Interviewer: What chemical problem does this site pose for a binder?

Designer: The target, a Crp/Fnr family transcriptional regulator from Micrococcales, offers hydrophobic side chains interspersed with charges of both signs, across helices and loops. Our 80-residue minibinder has to cover the greasy parts while giving nearby polar groups a partner or access to water. Nothing here comes from an experiment: the structures and all changes in binding are computed.

Interviewer: Then these are the starting sequences.

Target: MDDVTALLAQARADVTAQSTATVAQRVATTLLRLAEKFGQDSSSGATLIQLPLSRTDLAGMTGSTPESVSRVMSQLRKDGIIDSGRRWTAILDGDRLLATVAASA

Starting binder: SSIEEYLRGASSPEELIERARRLIEEAARKGLSREERKEFNNEVMSIVMSIVDKNFSPEEIERVERAVARDFISVFIFNN

In silico complex, binder last:
């Protein structure tokens, strides 16, 4: 009884998280996962991801549109949370990027 | 290096990407530490980009960049 109840609760939590994640939450999560796999830390505390990520690529990874990703990335850059170029993305403030993952709660 | 020789043996952008994917896939399975995998993956990607910048047309470079982003980062990030 308790095992089935726990499985149902976990399944509902997983579905809800997937279905309610905003584009901003999905982009932030994707950047943090890329930093885990490819990130190079600097002495300033920034993390550099040296990968050629276009807005179209990020849209595909996040199940969204290039236009929505572009707006999210632009806002993160304006806020000083990230910076980016053709073949790199820098996480300038990892704590604020992580807060973006949690913001809708 | 042997990684560079292996990657330079590719005769096309598609083969280069397949060889790079194979290297990254093998590193993920070998039990390397998180830090070791990051260093290895970054080395592989640095060599790939150096090869494409020196040897491929802008259109071929674009194909490599899209394949890196689409075909194996997505697979390994979301399926590992």
């Amino acid at each position: 009884m308790d095992d089935v109840t726990a499985l149902l609760a976990q399944a509902r939590a997983d579905v809800t998280a997937q279905s309610t994640a905003t584009v901003a939450q999905r982009v932030a999560t994707t950047l943090l996962r890329l930093a885990e796999k490819f990130g190079q830390d600097s002495s300033s505390g920034a993390t550099l991801i040296q990968l050629p990520l276009s807005r179209t690529d990020l849209a595909g990874m996040t199940g969204s549109t290039p236009e929505s990703v572009s707006r999210v990335m632009s806002q993160l850059r304006k806020d000083g949370i990230i910076d980016s170029g053709r073949r790199w993305t820098a996480i300038l403030d990892g704590d604020r990027l992580l807060a973006t993952v949690a913001a809708s709660a | 290096s042997s990684i560079e020789e292996y990657l330079r043996g590719a005769s096309s952008p598609e083969e280069l990407i397949e060889r790079a994917r194979r290297l990254i896939e093998e590193a993920a399975r070998k039990g390397l530490s998180r830090e070791e995998r990051k260093e290895f993956n970054n080395e592989v990607m640095s060599i790939v980009m150096s090869i494409v910048d020196k040897n491929f047309s802008p259109e071929e470079i674009e194909r490599v960049e899209r394949a890196v982003a689409r075909d194996f980062i997505s697979v390994f990030i979301f399926n590992n």

What does N41T/I77L do?

Designer: This mutant is a far better predicted binder. In the binder's third helix, Thr41 rests against target Phe38, as Asn41 does. In the fourth, Leu77 keeps isoleucine's contacts with target Arg33 and Leu34 and adds Lys37. Binder Arg37 also gains a hydrogen bond to the backbone of that lysine, though a few contacts elsewhere disappear. Leucine's shape may fit this patch better, but the credit cannot be divided between the mutations. Both carry forward into the parent, meaning the best design so far.

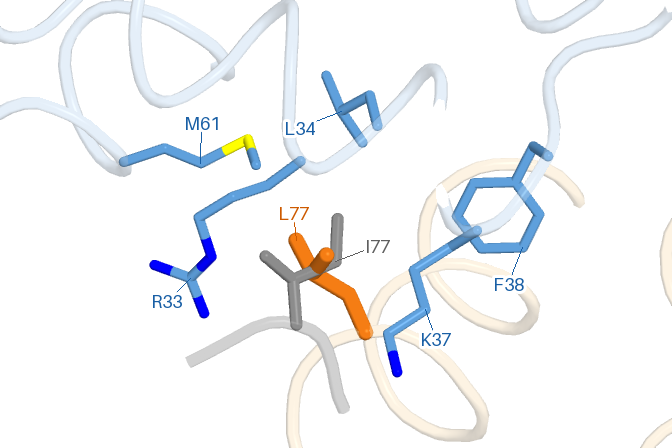
I77L beside target Arg33, Leu34, Lys37 and Phe38, with the old side chain gray, the new one orange and target residues blue. Only one of the repeated predictions is pictured each time, with dashes for its possible hydrogen bonds; the text goes by what most predictions agree on, which may be fewer bonds.

Interviewer: What about R37V?

Designer: It is expected to hurt badly. In the parent, binder Arg37 lies along target Lys37 and hydrogen bonds to its backbone, despite their like charges. Valine removes the repulsion, but is short and has no side-chain donor, and no reliable binding arrangement emerges. I infer that the reach and hydrogen bond outweigh the charge penalty.

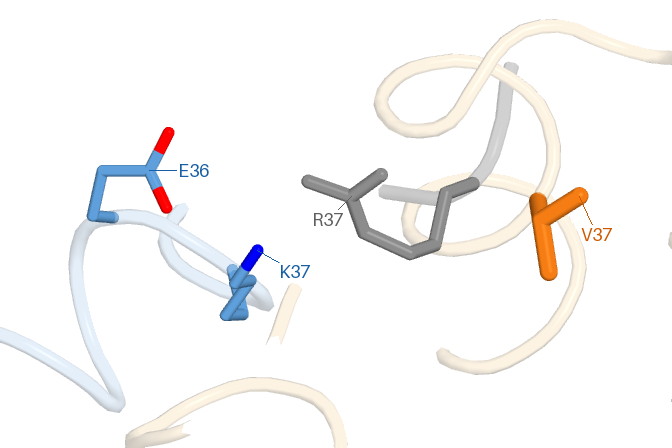
R37V laid onto the parent's pose, near target Glu36 and Lys37.

Interviewer: And A69D, in the fourth helix?

Designer: That mutant is far inferior by the score. Binder Ala69 sits against target Pro52, whose ring offers nothing to pair with a charge. Aspartate would probably have to shed water there, and could also be repelled by target Asp57. Those remain inferences, since the mutant cannot be placed with confidence.

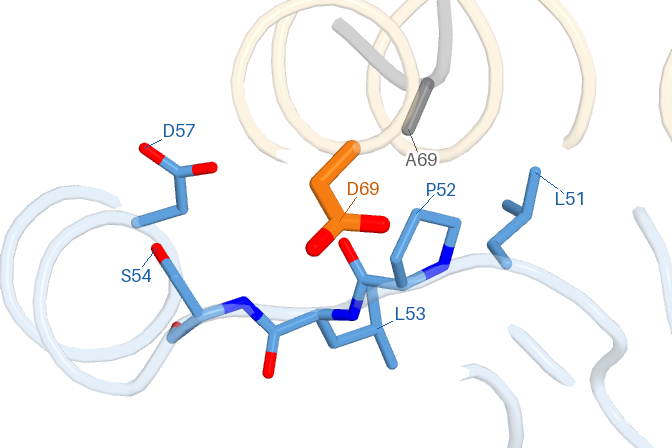
A69D superimposed on the parent's pose, with target Leu51, Pro52 and Asp57.

Interviewer: How does F72H/L77F fare?

Designer: It is a much poorer predicted binder. The parent's Phe72 contacts target Phe38 and Leu51, while its Leu77 meets target Arg33, Leu34 and Lys37. Histidine brings polarity to a hydrophobic patch, and phenylalanine brings a wide, rigid ring to the leucine's place. The docking becomes uncertain, and either mutation or both could be responsible.

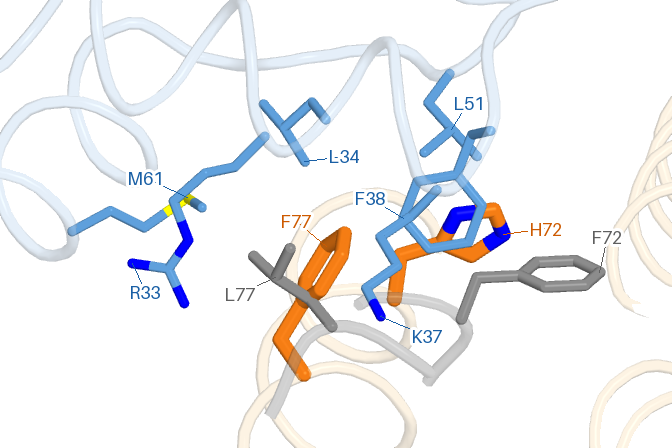
F72H/L77F on the parent's pose, among target Arg33, Leu34, Lys37, Phe38 and Leu51.

Interviewer: What happens with E62G/E65P?

Designer: The pair is expected to hurt greatly, and leaves no dependable model of the complex. Binder Glu62 only grazes target Arg86, but Glu65 forms salt bridges with target Arg86 and Arg87 and leans on Pro52. The mutations remove both negative charges and put two poor helix formers into the fourth helix. I cannot separate lost attraction from a disturbed backbone.

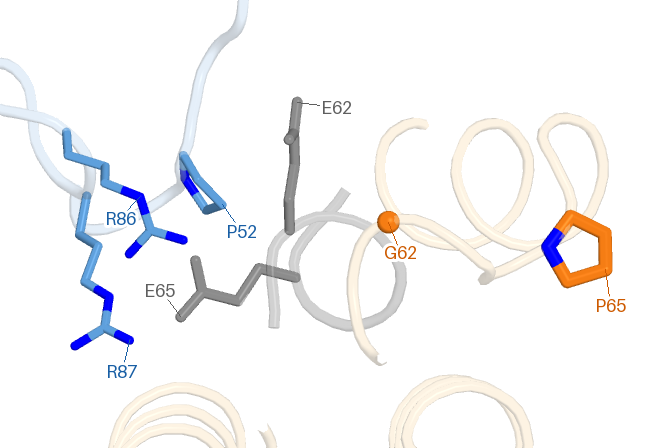
E62G/E65P overlaid on the parent's pose, by target Pro52, Arg86 and Arg87.

Interviewer: What does reversing a charge with R70E do?

Designer: By the score, it is far inferior. Binder Arg70 makes a salt bridge with target Asp57, so glutamate would set acid against acid. The mutant finds no convincing placement, consistent with this part of the target favoring a positive partner.

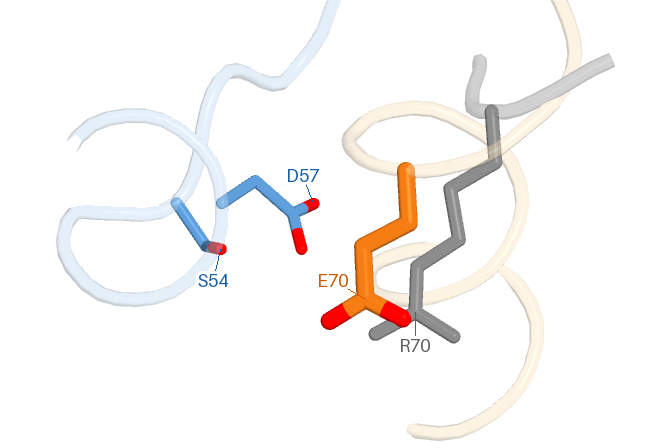
R70E placed on the parent's pose, near target Ser54 and Asp57.

Interviewer: Over in the third helix, what about M49Y?

Designer: That gives a poorer predicted binder. Tyr49 lies against target Arg87, as the methionine does, but the binder shifts. Its Asn42 gains a hydrogen bond to target Gln40, and its Arg66 one to the backbone of target Pro52, while its Arg37 loses hold of target Lys37. Accommodating tyrosine apparently carries a cost at the other end of the interface.

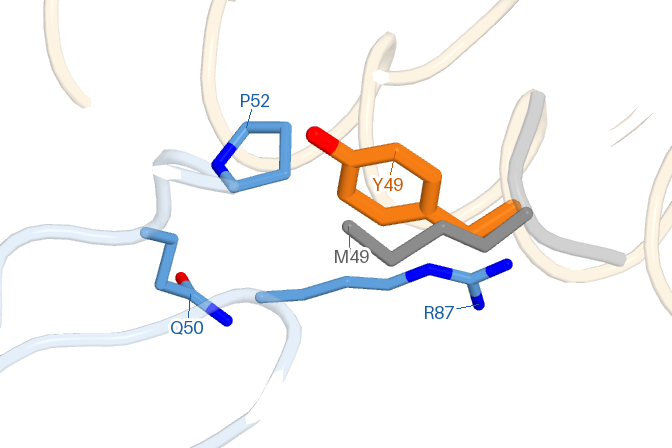
M49Y with target Gln50, Pro52 and Arg87.

Interviewer: And E65N on its own?

Designer: Expect it to hurt severely. Asparagine can hydrogen bond, but it is neutral and shorter than binder Glu65, so it cannot reproduce the salt bridges to target Arg86 and Arg87. With no trustworthy pose for this mutant, my reading is that polarity alone is insufficient here.

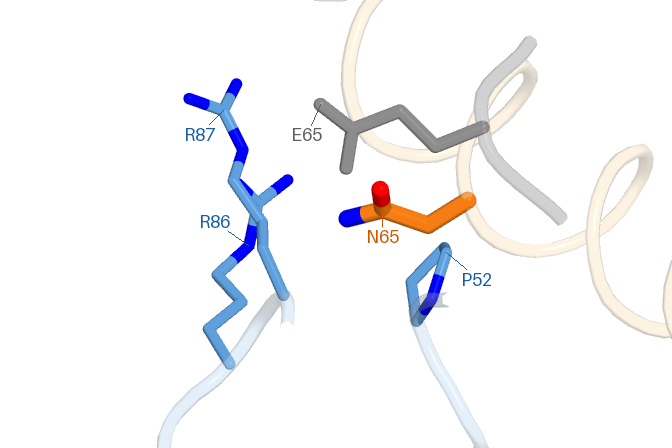
E65N set on the parent's pose, facing target Pro52, Arg86 and Arg87.

Interviewer: How does R37H compare with the parent?

Designer: It is a far poorer predicted binder, and its position on the target is unresolved. Histidine can donate a hydrogen bond, but probably cannot stretch to the backbone of target Lys37 as binder Arg37 does. Together with the valine result, that suggests arginine's long, flexible chain matters.

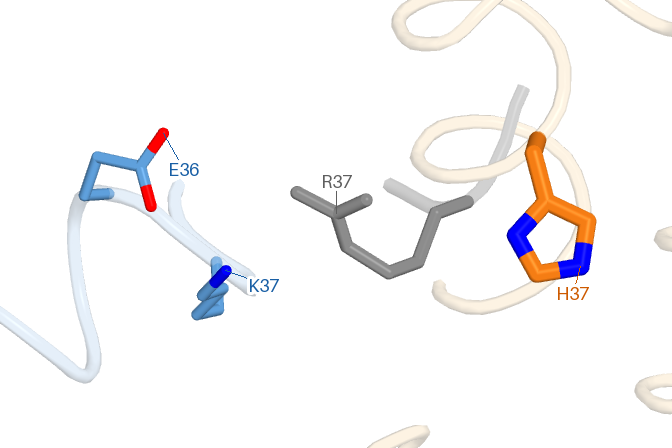
R37H mapped onto the parent's pose, beside target Glu36 and Lys37.

Interviewer: What about a large aromatic, E65W?

Designer: The score makes it far inferior. Tryptophan can in principle stack against arginine, but it gives up the charge that pairs binder Glu65 with target Arg86 and Arg87. No credible binding mode appears, so the extra surface seems not to compensate.

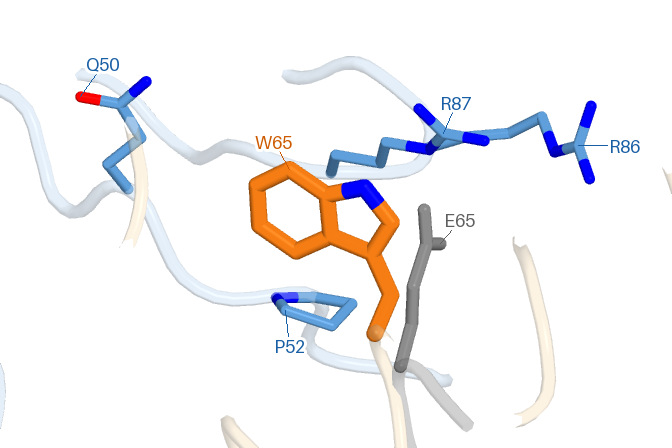
E65W near target Gln50, Pro52, Arg86 and Arg87.

Interviewer: What comes of R70I/F72L?

Designer: Together they are expected to hurt a great deal. Isoleucine cannot keep binder Arg70's salt bridge to target Asp57, and leucine puts a smaller hydrophobic group where binder Phe72 meets target Phe38 and Leu51. The complex is too uncertain to inspect. The missing salt bridge would fit the R70E result, but this pair alone cannot assign blame.

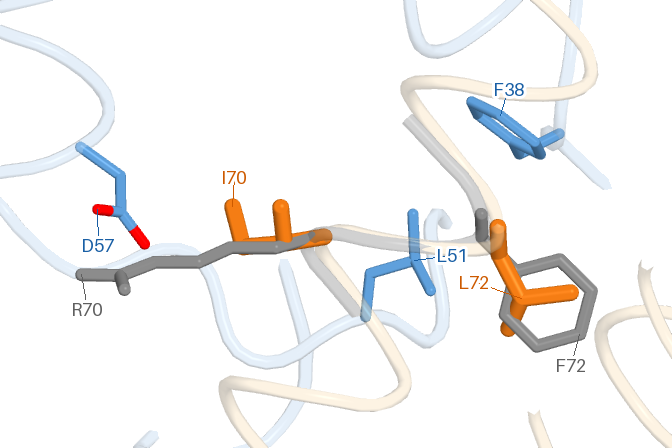
R70I/F72L laid over the parent's pose, with target Phe38, Leu51 and Asp57.

Interviewer: And E65Y?

Designer: This is a much poorer predicted binder. Tyr65 still touches target Arg87, but glutamate's salt bridges and its contact with target Pro52 are gone. Binder Glu62 takes over the pairing with both arginines, while the binder loses hydrogen bonds to target Gln50 and the backbone of target Lys37. The arginines evidently attract an acid, yet one supplied from position 62 does not seem an adequate substitute.

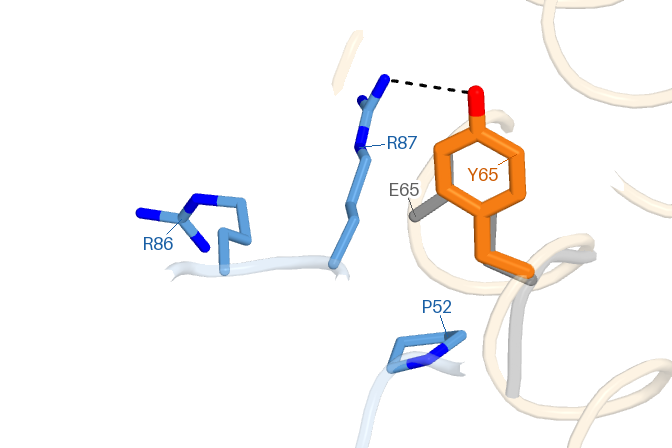
E65Y against target Pro52, Arg86 and Arg87.

Interviewer: What does S46R do?

Designer: It comes out far inferior by the score, without a well-defined docking. Binder Ser46, in the third helix, hydrogen bonds to target Gln50. Arginine is a capable donor too, but is much longer and charged, and may simply not fit where a small hydroxyl does.

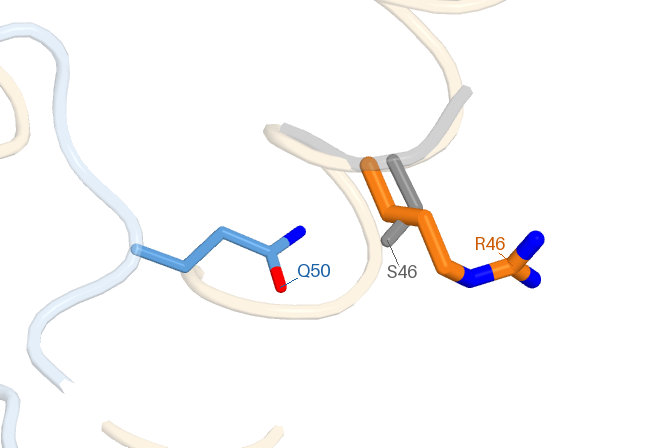
S46R shown on the parent's pose, next to target Gln50.

Interviewer: How about F76D?

Designer: It is expected to hurt heavily. Binder Phe76, in the fourth helix, packs against target Phe38. Aspartate replaces that ring with a short, charged group that prefers water, and the binder no longer settles anywhere with confidence. Losing nonpolar cover for the target's ring is a plausible cause.

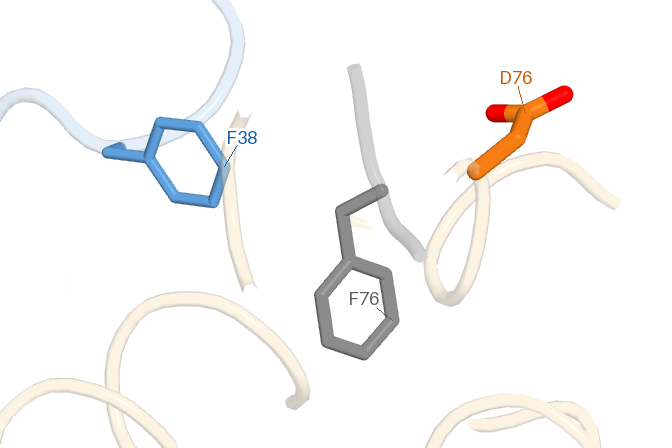
F76D superimposed on the parent's pose, beside target Phe38.

Interviewer: And F72L by itself?

Designer: This mutant is a better predicted binder. Leu72 only brushes target Phe38 and Leu51, where phenylalanine makes fuller contact. However, binder Ile73 now reaches target Leu34 and Leu51, and binder Arg70 packs against target Asp57, although hydrogen bonds to target Gln50 drop out. The smaller side chain may let its neighbors settle closer. It also points to R70I as the likely liability in the earlier pair. F72L joins the parent.

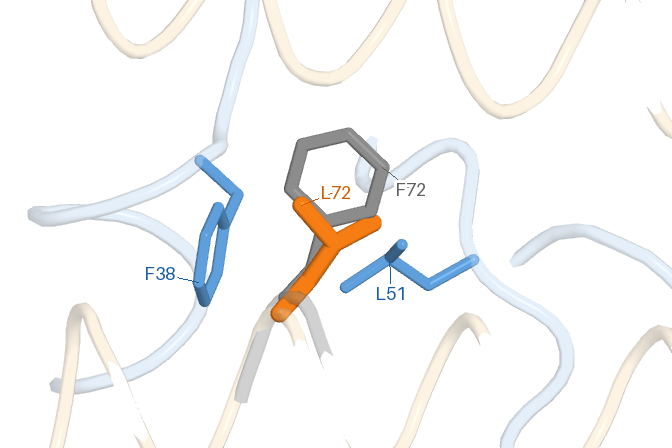
F72L with target Phe38 and Leu51.

Interviewer: From that parent, what does F76Y do?

Designer: By the score it is far inferior. Tyrosine keeps the ring that binder Phe76 presents to target Phe38 and adds only a hydroxyl, yet the predicted complex becomes unreliable. The hydroxyl may lack room or a hydrogen-bond partner. As with aspartate, polarity seems unwelcome at this position.

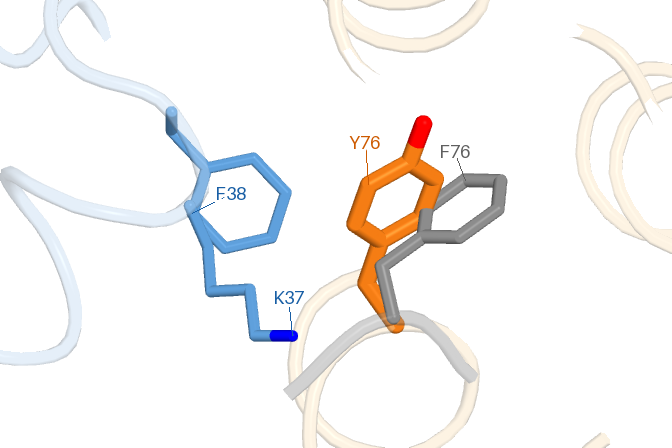
F76Y overlaid on the parent's pose, near target Lys37 and Phe38.

Interviewer: What about M49F?

Designer: It is expected to help, and it is carried into the parent. Binder Phe49 retains methionine's contact with target Arg87 and adds one with target Gln50. A flat ring can plausibly lie against both of those long side chains. Tyrosine's poorer showing may therefore come from its hydroxyl, though that mutant has a different parent, still carrying Phe72.

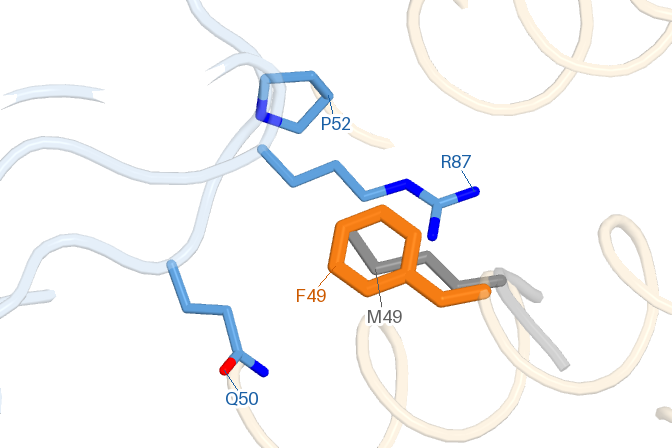
M49F among target Gln50, Pro52 and Arg87.

Interviewer: And R21E, in the second helix?

Designer: That is a far poorer predicted binder. Neither arginine nor glutamate at binder position 21 makes any lasting contact with the target. Even so, binder Arg37 loses its backbone hydrogen bond and packing with target Lys37, and binder Met45 leaves target Leu51, while a few other contacts form. The charge reversal might act through the binder's own fold, but the contacts do not explain it.

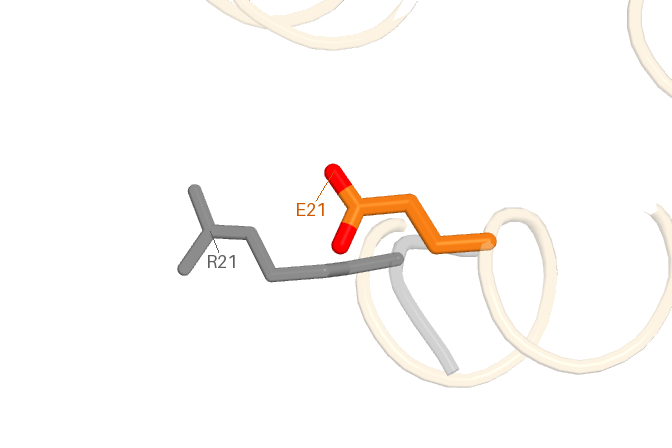
R21E, with no target residue close enough to be drawn.

Interviewer: Which design is best overall?

Designer: The one carrying N41T/M49F/F72L/I77L. It is a far better predicted binder than the starting design, with a confidently modelled interface.

Final binder: SSIEEYLRGASSPEELIERARRLIEEAARKGLSREERKEFTNEVMSIVFSIVDKNFSPEEIERVERAVARDLISVFLFNN

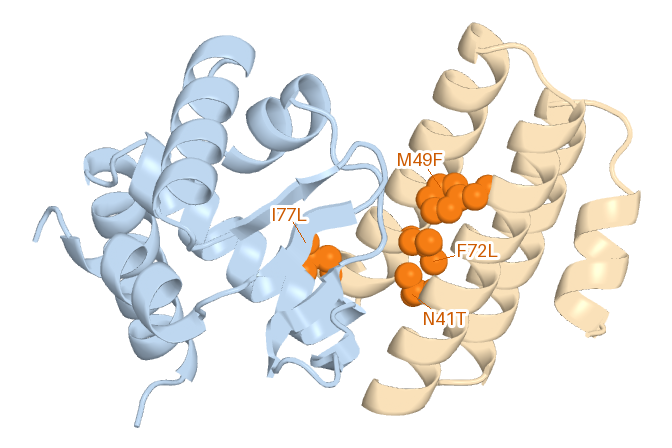
The whole final complex, with the target pale blue, the binder pale orange and side chains that differ from the start as orange spheres.

Interviewer: So what does this target want from a binder?

Designer: The predictions favor a well-fitted nonpolar center flanked by matched charges. Binder Thr41, Ile73 and Phe76 cover target Phe38, with Ile73 also reaching Leu34 and Leu51. Binder Met45 and Ala69 meet target Pro52, and binder Leu77 lies along target Arg33 and Lys37. More bulk is not always preferred: leucine is favored over phenylalanine at binder position 72, whereas phenylalanine suits position 49, against target Gln50 and Arg87.

Around that center, they favor binder Glu65 facing target Arg86 and Arg87, supported by binder Asp53, and binder Arg66 and Arg70 facing target Asp57. Binder Arg37 supplies the reach to the backbone of target Lys37, and the small binder Ser46 hydrogen bonds to target Gln50 in the final model. On the binder, they argue against shortening Arg37, enlarging Ser46, removing the charge at 65, placing acids at 21, 69, 70 or 76, and adding a hydroxyl to the rings at 49 or 76.